The target is a HEPN domain-containing protein from Chitinophagaceae.

Target sequence: MKDDERNYVEQWLEKAANDLLAARLILDHQPIILDISCFHCQQAVEKYLKTFLIFHKKDFPKTHNIDLLLKNCSTINDRFKEVDVKNLEDFAVRGRYPHDFLLPSVEEAEEFYQITLEIKELVIMEIKGRS

Starting antibody Fv, numbered sequentially along each chain: VH: QVQLQESGPGLVKPSETLSLTCSISGVNMLRRRLSWIRQSPGKGLEWIGYIFGKRVTLYNPSLKSRLTISVDTSKNQFSLKITSVTAADTAVYYCASGDDEDSDDFVYWGQGTPVTVSS VL: EIVLTQSPATLSVSPGGRASLSCRASQSIRNELSWYQQKPGQAPRLVIYGASNRATDISPRFSGSRSGTDFNLTISRMQSGDFAVYFCQQSFQYPITFGQGTKLEIK

Folding the sequences together gives this model.
Amino acid sequence: MKDDERNYVEQWLEKAANDLLAARLILDHQPIILDISCFHCQQAVEKYLKTFLIFHKKDFPKTHNIDLLLKNCSTINDRFKEVDVKNLEDFAVRGRYPHDFLLPSVEEAEEFYQITLEIKELVIMEIKGRS
Amino acid sequence: QVQLQESGPGLVKPSETLSLTCSISGVNMLRRRLSWIRQSPGKGLEWIGYIFGKRVTLYNPSLKSRLTISVDTSKNQFSLKITSVTAADTAVYYCASGDDEDSDDFVYWGQGTPVTVSS
Amino acid sequence: EIVLTQSPATLSVSPGGRASLSCRASQSIRNELSWYQQKPGQAPRLVIYGASNRATDISPRFSGSRSGTDFNLTISRMQSGDFAVYFCQQSFQYPITFGQGTKLEIK
């Protein structure tokens, strides 16, 4: 992979890592706004999956739909078929309208954070295995 | 106080399965790349692979068809299996980990467990 | 796969002396190189990471440097506990690989 392409991928990884950091900080320090923590988990997953597609020079729809992004990733690497993001996509809307779902518990938010870490790991190991 | 400790049989017959376990304390094991590394007599170090979280694995291509790395969170353990072993699998086996979720710098090591493949 | 070539295979140094160990990568690995110390019967111990950062509790007598794909570990004022085998390791690309080692022994 050429240096310009690597730099672009690394910029996307940095943006995804910022969302992951935000999710962790809220979990650690402000556990009354866990819906916002899960929103950042959803944003991180979206960016990691887009980064994977960019690394493989694939186009993707301009979407916040992580199920569709997962389908696209799974055509390249079957491991993404095993990923269960549960209801994480429900957090994609940044407060435009109230939602009919319950505020996540600390345990649920920690689970979403772990799912995000495992998706990150799948993406990182592919990038470091092909660089 | 992260601590790692290997356990398992020190002698394995050729063509059988090598099976080792590493006990982990002092850290959330799902938040680390949990690695196996081996050292052959008179040779250098060889990275075998890792597991991250419950099921994200990466194996050294030279061994991957024979490898399984898995985790048991209820016991705070992760394990290594190598099938169809030969004399080339004789080594000291280490479990190892970095100090964060992203690190491949092995800060923490078990004491190492010698495994001999012999009839 | 990235090959790390260490030299020399064995280096003899008097106590109080200065040692310089070399590790060359077969391609660019940026600063993604670590150094480990291993004494007989012990697991390796991380000494340097990121080419030049000392690991926790490592004496400032240890320093690492990089020039392109050439990496060096320097140990000043050699003490008895510094005589060991040293390995370099890259983490730039999977699979992770190690050099074959340099034995640092008393002259």
């Amino acid at each position: 992979m050429k240096d310009d392409e690597r730099n672009y991928v690394e910029q996307w990884l940095e943006k995804a890592a910022n969302d992951l950091l935000a999710a962790r900080l809220i979990l650690d320090h402000q556990p009354i706004i866990l819906d916002i923590s899960c929103f950042h988990c959803q944003q991180a997953v979206e960016k990691y999956l887009k980064t994977f597609l960019i690394f493989h020079k694939k186009d993707f729809p301009k979407t916040h739909n992580i199920d569709l992004l997962l389908k696209n990733c799974s055509t390249i690497n079957d491991r993404f078929k095993e990923v269960d993001v549960k209801n994480l996509e429900d957090f994609a809307v940044r407060g435009r309208y109230p939602h009919d779902f319950l505020l996540p518990s600390v345990e649920e938010a920690e689970e979403f954070y772990q799912i995000t870490l495992e998706i990150k790991e799948l993406v990182i190991m592919e990038i470091k295995g092909r660089s | 106080q992260v601590q790692l400790q290997e356990s398992g049989p020190g002698l394995v017959k050729p063509s059988e399965t090598l099976s080792l376990t590493c006990s982990i304390s002092g850290v959330n094991m799902l938040r680390r790349r949990l690695s196996w590394i081996r050292q052959s007599p008179g040779k250098g170090l060889e990275w075998i692979g890792y597991i991250f979280g419950k099921r994200v694995t990466l194996y050294n291509p030279s061994l991957k068809s024979r490898l399984t790395i898995s985790v048991d969170t209820s016991k705070n353990q992760f394990s290594l299996k190598i099938t169809s072993v030969t004399a080339a699998d004789t080594a000291v086996y280490y479990c190892a980990s970095g100090d964060d979720e992203d690190s491949d710098d092995f800060v923490y090591w078990g004491q190492g467990t010698p495994v001999t493949v012999s009839s | 796969e990235i090959v790390l070539t260490q030299s020399p295979a064995t280096l003899s140094v008097s106590p109080g002396g200065r040692a310089s160990l070399s590790c060359r990568a077969s391609q660019s690995i940026r600063n993604e190189l670590s150094w480990y110390q291993q004494k007989p019967g012990q697991a390796p111990r991380l000494v340097i990471y990121g080419a030049s950062n000392r690991a926790t509790d490592i004496s400032p007598r240890f320093s690492g440097s990089r020039s392109g794909t050439d990496f060096n570990l320097t140990i000043s004022r050699m003490q008895s506990g510094d005589f060991a085998v040293y390995f370099c390791q890259q983490s730039f690309q999977y699979p992770i690989t190690f050099g074959q080692g340099t034995k640092l022994e008393i002259k």

Structures and binding effects here are model predictions, and experiments might show otherwise.

## Mutant 1: VH 30 and 31

The mutations are L to P at VH position 30 and R to K at VH 31, in CDR-H1. L30's backbone hydrogen-bonds to target Q114, while R31 salt-bridges target E110, hydrogen-bonds to Q114 and packs against Y113 and L117.

The pair leaves a weaker predicted binder. P30 keeps the backbone bond, and K31 keeps the packing but loses both polar links. Proline's rigidity could also be responsible.

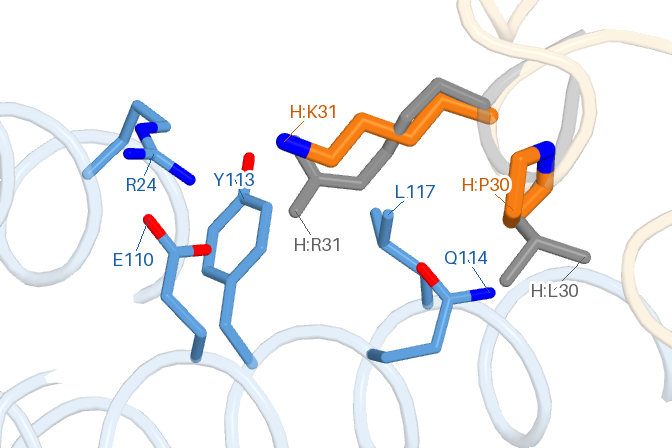
VH L to P at 30 and R to K at 31 near target E110, Y113, Q114 and L117, with old side chains gray, new ones orange and target residues blue. Only one of the repeated predictions is pictured each time, with dashes for its possible hydrogen bonds; the text goes by what most predictions agree on, which may be fewer bonds.

## Mutant 2: VH 52 and VL 92

This mutant changes F to N at VH 52 and F to Y at VL 92. VH F52 lies against target L117, E118 and E121; VL F92 only grazes target R6 and K128.

Following these mutations, the binder is expected to bind far less tightly. No reliable pose emerges. Small, polar asparagine probably cannot replace the ring's packing, though neither mutation is tested alone.

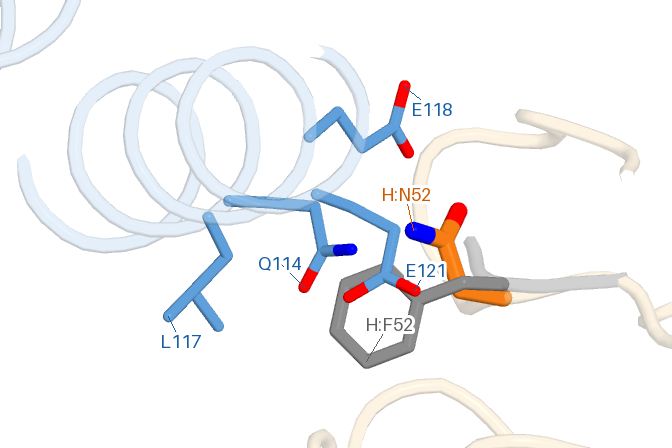
VH F to N at 52, overlaid on the earlier pose, with target L117, E118 and E121.

## Mutant 3: VH 30

Here L becomes N at VH 30, whose backbone bonds to target Q114.

Essentially no effect on affinity is expected. N30 keeps the bond, which needs no particular side chain.

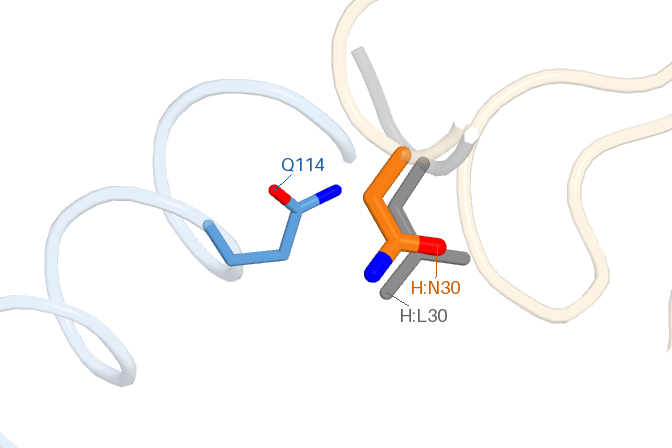
VH L to N at 30 beside target Q114.

## Mutant 4: VH 33 and 52

The mutations are R to F at VH 33 and F to I at VH 52. R33 salt-bridges target E121, and F52 covers target L117, E118 and E121.

Against the running best, predicted binding is far worse. The complex cannot be placed with confidence. Losing both a countercharge and a flat ring at E121 is a plausible cause.

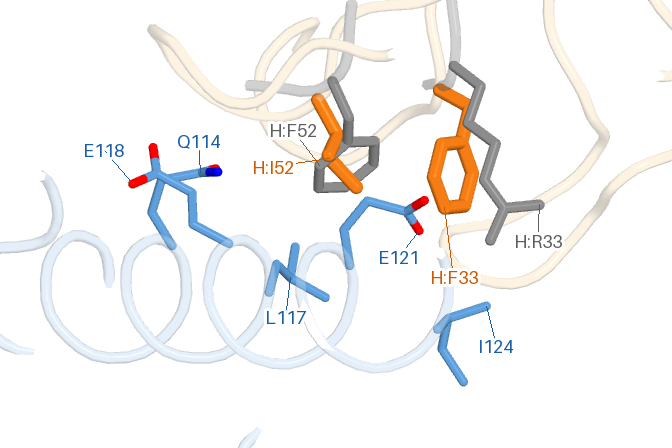
VH R to F at 33 and F to I at 52 with target L117, E118 and E121.

## Mutant 5: VL 94

This mutant changes Y to K at VL 94, in CDR-L3. Y94 rests on target M125 and K128 and shares a backbone hydrogen bond with K128.

The mutation lowers predicted affinity. K94 makes no lasting contact, and VL S91's bond to target K128 and VL R30's salt bridge to target E10 disappear. A positive charge probably sits poorly near target K128 and R130.

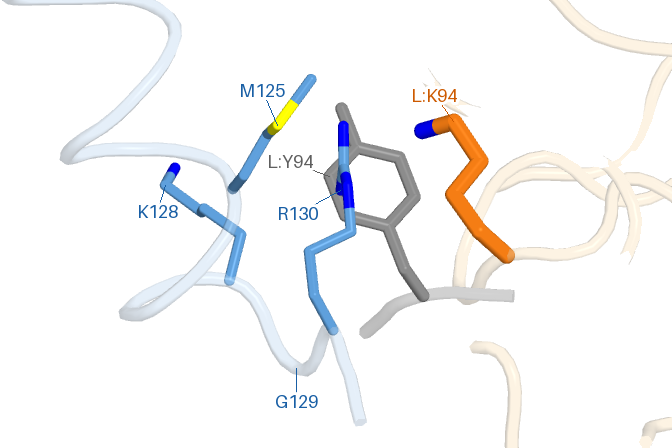
VL Y to K at 94 near target M125, K128 and R130.

## Mutant 6: VH 56 and VL 30

The mutations are V to T at VH 56 and R to G at VL 30. V56 nestles among target E118, E121, L122 and M125. R30 salt-bridges target E10 but presses against the like-charged R6.

In the model, this binder performs much like the running best. T56 retains only M125, G30 loses touch, and VH F52 and K54 lose contacts with target E118. Relieving repulsion from R6 may offset these losses.

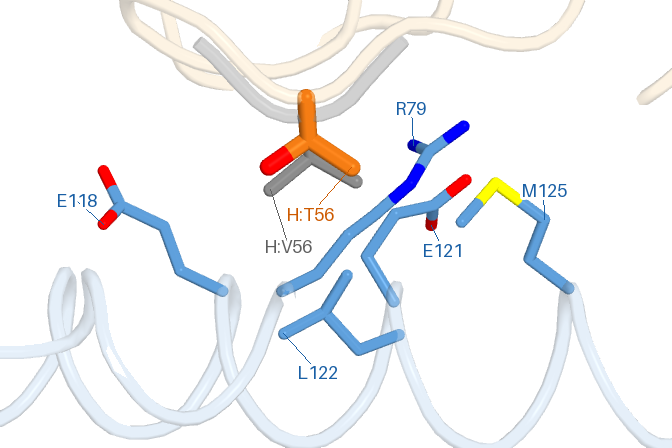
VH V to T at 56 with target E118, E121, L122 and M125.

## Mutant 7: VH 50 and VL 94

Here Y becomes L at VH 50 and Y becomes R at VL 94. Y50 packs against and hydrogen-bonds to target E121; Y94 contacts target M125 and K128.

These mutations leave a far weaker predicted binder. L50, lacking a hydroxyl, scarcely reaches E121, and R94 salt-bridges E121 instead of holding M125 and K128. The new bridge seemingly cannot replace the tyrosines' contacts.

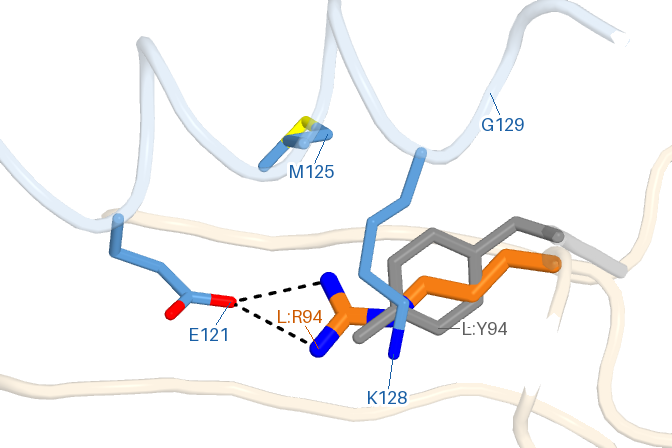
VL Y to R at 94 with target E121, M125 and K128.

## Mutant 8: VH 31 and VL 30

The mutations are R to T at VH 31 and R to S at VL 30. VH R31 engages target E110, Y113, Q114 and L117 near R24; VL R30 contacts target E10 and R6.

Following both, the binder should bind about as tightly as the running best, by prediction. T31 only brushes Q114 and L117, and S30 has no stable contact. Each arginine's attractions may be offset by the target arginine nearby. This also makes lost R31 contacts a doubtful explanation for mutant 1.

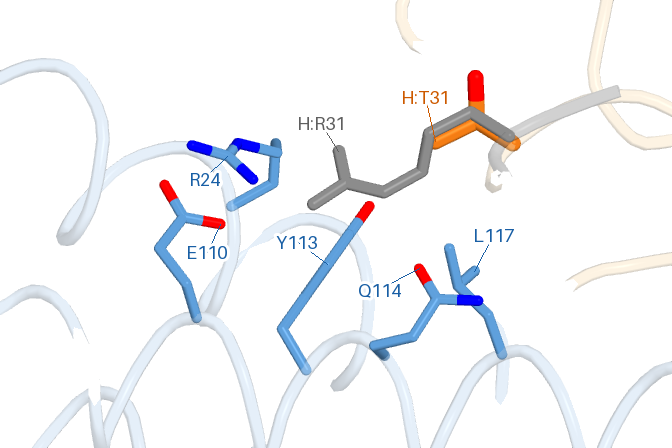
VH R to T at 31 with target R24, E110, Q114 and L117.

## Mutant 9: VH 53 and 55

This mutant changes G to T at VH 53 and R to Y at VH 55, in CDR-H2. G53 lightly touches target Q114 and E118, and R55 target E82.

The predicted effect on affinity is detrimental. T53 packs against E118 and Y55 skims it, but VH L30, R31 and F52 lose contacts with target Q114, Y113 and E118, respectively. Added bulk may displace the neighboring residues.

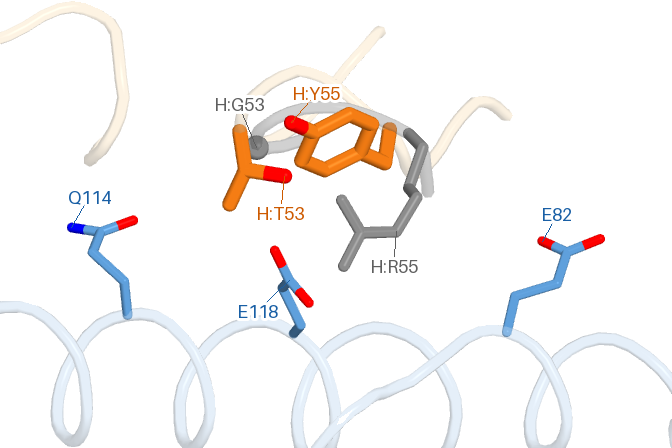
VH G to T at 53 and R to Y at 55 with target E82, Q114 and E118.

## Mutant 10: VH 30

Here L becomes Q at VH 30, the backbone partner of target Q114.

Compared with the running best, computed binding is roughly equivalent. The bond persists, again suggesting that leucine's side chain contributes little.

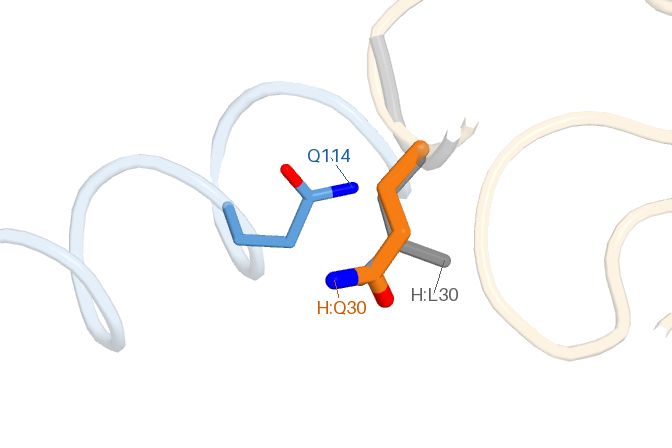
VH L to Q at 30 beside target Q114.

## Mutant 11: VH 54

The mutation is K to R at VH 54, whose backbone hydrogen-bonds to target E118.

This change raises predicted affinity. R54 keeps the bond and adds salt bridges to target E111 and E118, probably because its broad guanidinium group can span both carboxylates. This mutant becomes the running best.

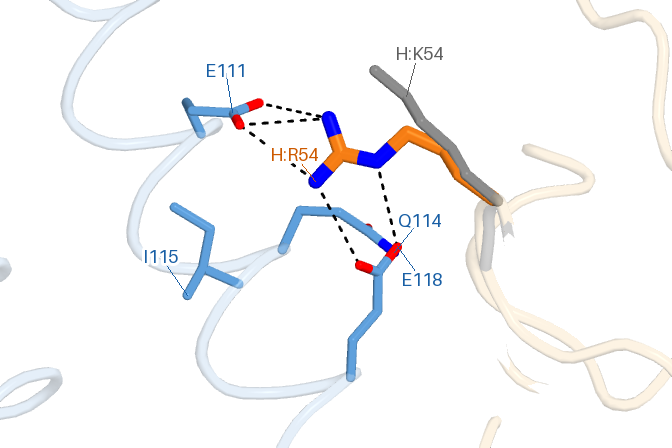
VH K to R at 54 with target E111 and E118.

## Mutant 12: VH 52, VH 101 and VL 93

The mutations are F to K at VH 52, E to M at VH 101 and Q to H at VL 93. F52 covers target L117, E118 and E121, E101 now grazes target Y113 and E121, and Q93 rests on target S131.

In the model, this binder falls far short of the running best. It has no dependable pose, like the other mutants lacking F52. That implicates the ring, although it is never replaced alone.

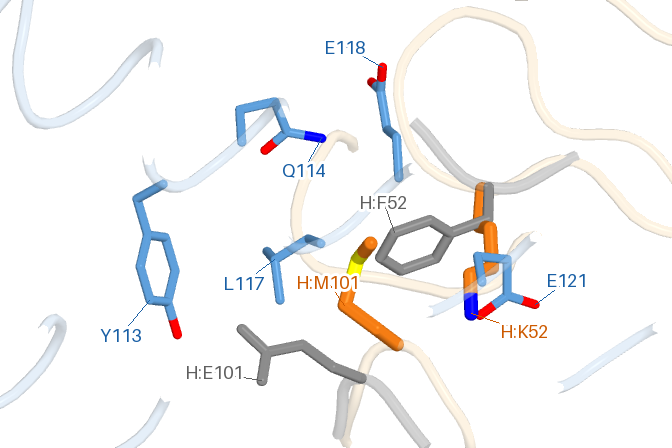
VH F to K at 52 and E to M at 101, overlaid on the earlier pose, with target Y113, L117, E118 and E121.

## Mutant 13: VH 31, 55 and 101

This mutant changes R to H at VH 31, R to K at VH 55 and E to H at VH 101. R31 contacts target E110, Y113, Q114 and L117 near R24. R55 skims target E118, and E101 target Y113 and E121.

The trio leaves a stronger predicted binder. H31 gives up E110 but keeps the other three contacts without facing R24 with a like charge. H101 packs against target L117 and K120 and hydrogen-bonds to K120, while K55 stays peripheral. Either histidine could explain the gain, and all three mutations carry forward.

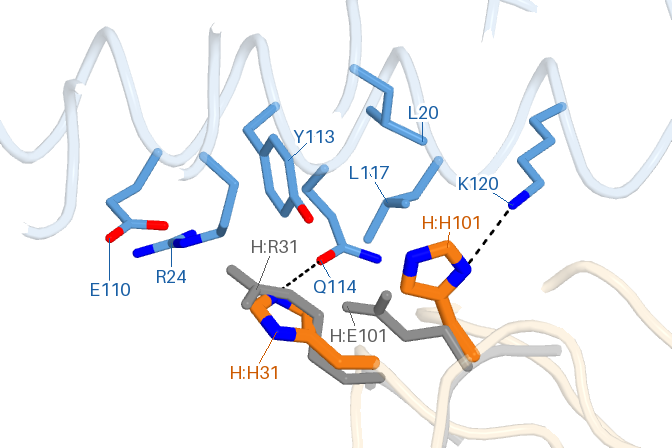
VH R to H at 31 and E to H at 101 with target R24, Y113, Q114, L117 and K120.

## Mutant 14: VH 56 and VL 94

The mutations are V to I at VH 56 and Y to I at VL 94. V56 currently touches target E118, E121 and L122, and Y94 holds target K128.

Following these, the binder is expected to bind more tightly. The larger I56 also reaches target M125. I94 moves onto target R130, which gains packing from VH L58 and a salt bridge from VH D104. Both the fuller packing and this rearrangement may help, and both mutations are kept.

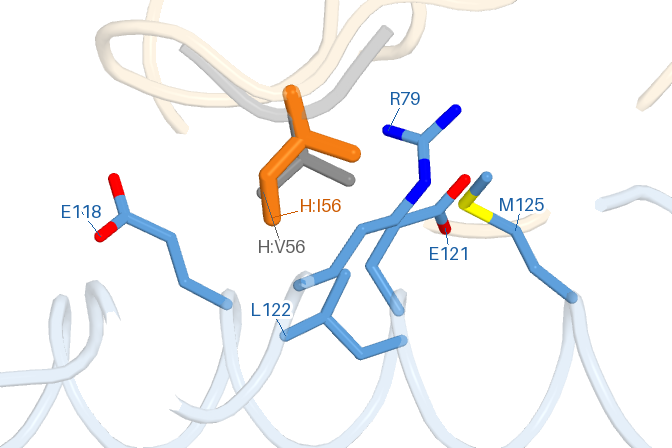
VH V to I at 56 with target E118, E121, L122 and M125.

## What the predictions favor

The best design overall is mutant 14: VH: QVQLQESGPGLVKPSETLSLTCSISGVNMLHRRLSWIRQSPGKGLEWIGYIFGRKITLYNPSLKSRLTISVDTSKNQFSLKITSVTAADTAVYYCASGDDHDSDDFVYWGQGTPVTVSS VL: EIVLTQSPATLSVSPGGRASLSCRASQSIRNELSWYQQKPGQAPRLVIYGASNRATDISPRFSGSRSGTDFNLTISRMQSGDFAVYFCQQSFQIPITFGQGTKLEIK

It carries VH H31, R54, K55, I56 and H101 with VL I94. Its modelled interface is confident, and its predicted binding is far better than the starting design's.

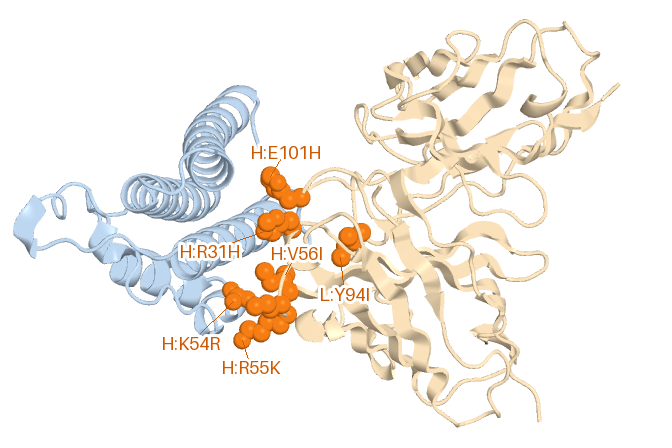
The whole final complex, with the target pale blue, the binder pale orange and side chains that differ from the start as orange spheres.

The predictions favor a binder that covers the target helix from E111 to K128. At its center, keep aromatic F at VH 52, with VH R33 and Y50 as polar partners for target E121. Arginine at VH 54, bridging target E111 and E118, is the only gain traced to a single mutation.

Changed only in combination, histidines at VH 31 and 101 appear to suit target L117 and its neighbors, and isoleucines at VH 56 and VL 94 appear to suit target M125 and R130. Acidic VH D102, VH D104 and VL E32 complement target K120, K128 and R130.

VH 30 accepts N or Q, and the arginine at VL 30 seems dispensable. The predictions argue against a positive charge at VL 94 and, less certainly, against proline at VH 30 or added bulk at VH 53 and 55.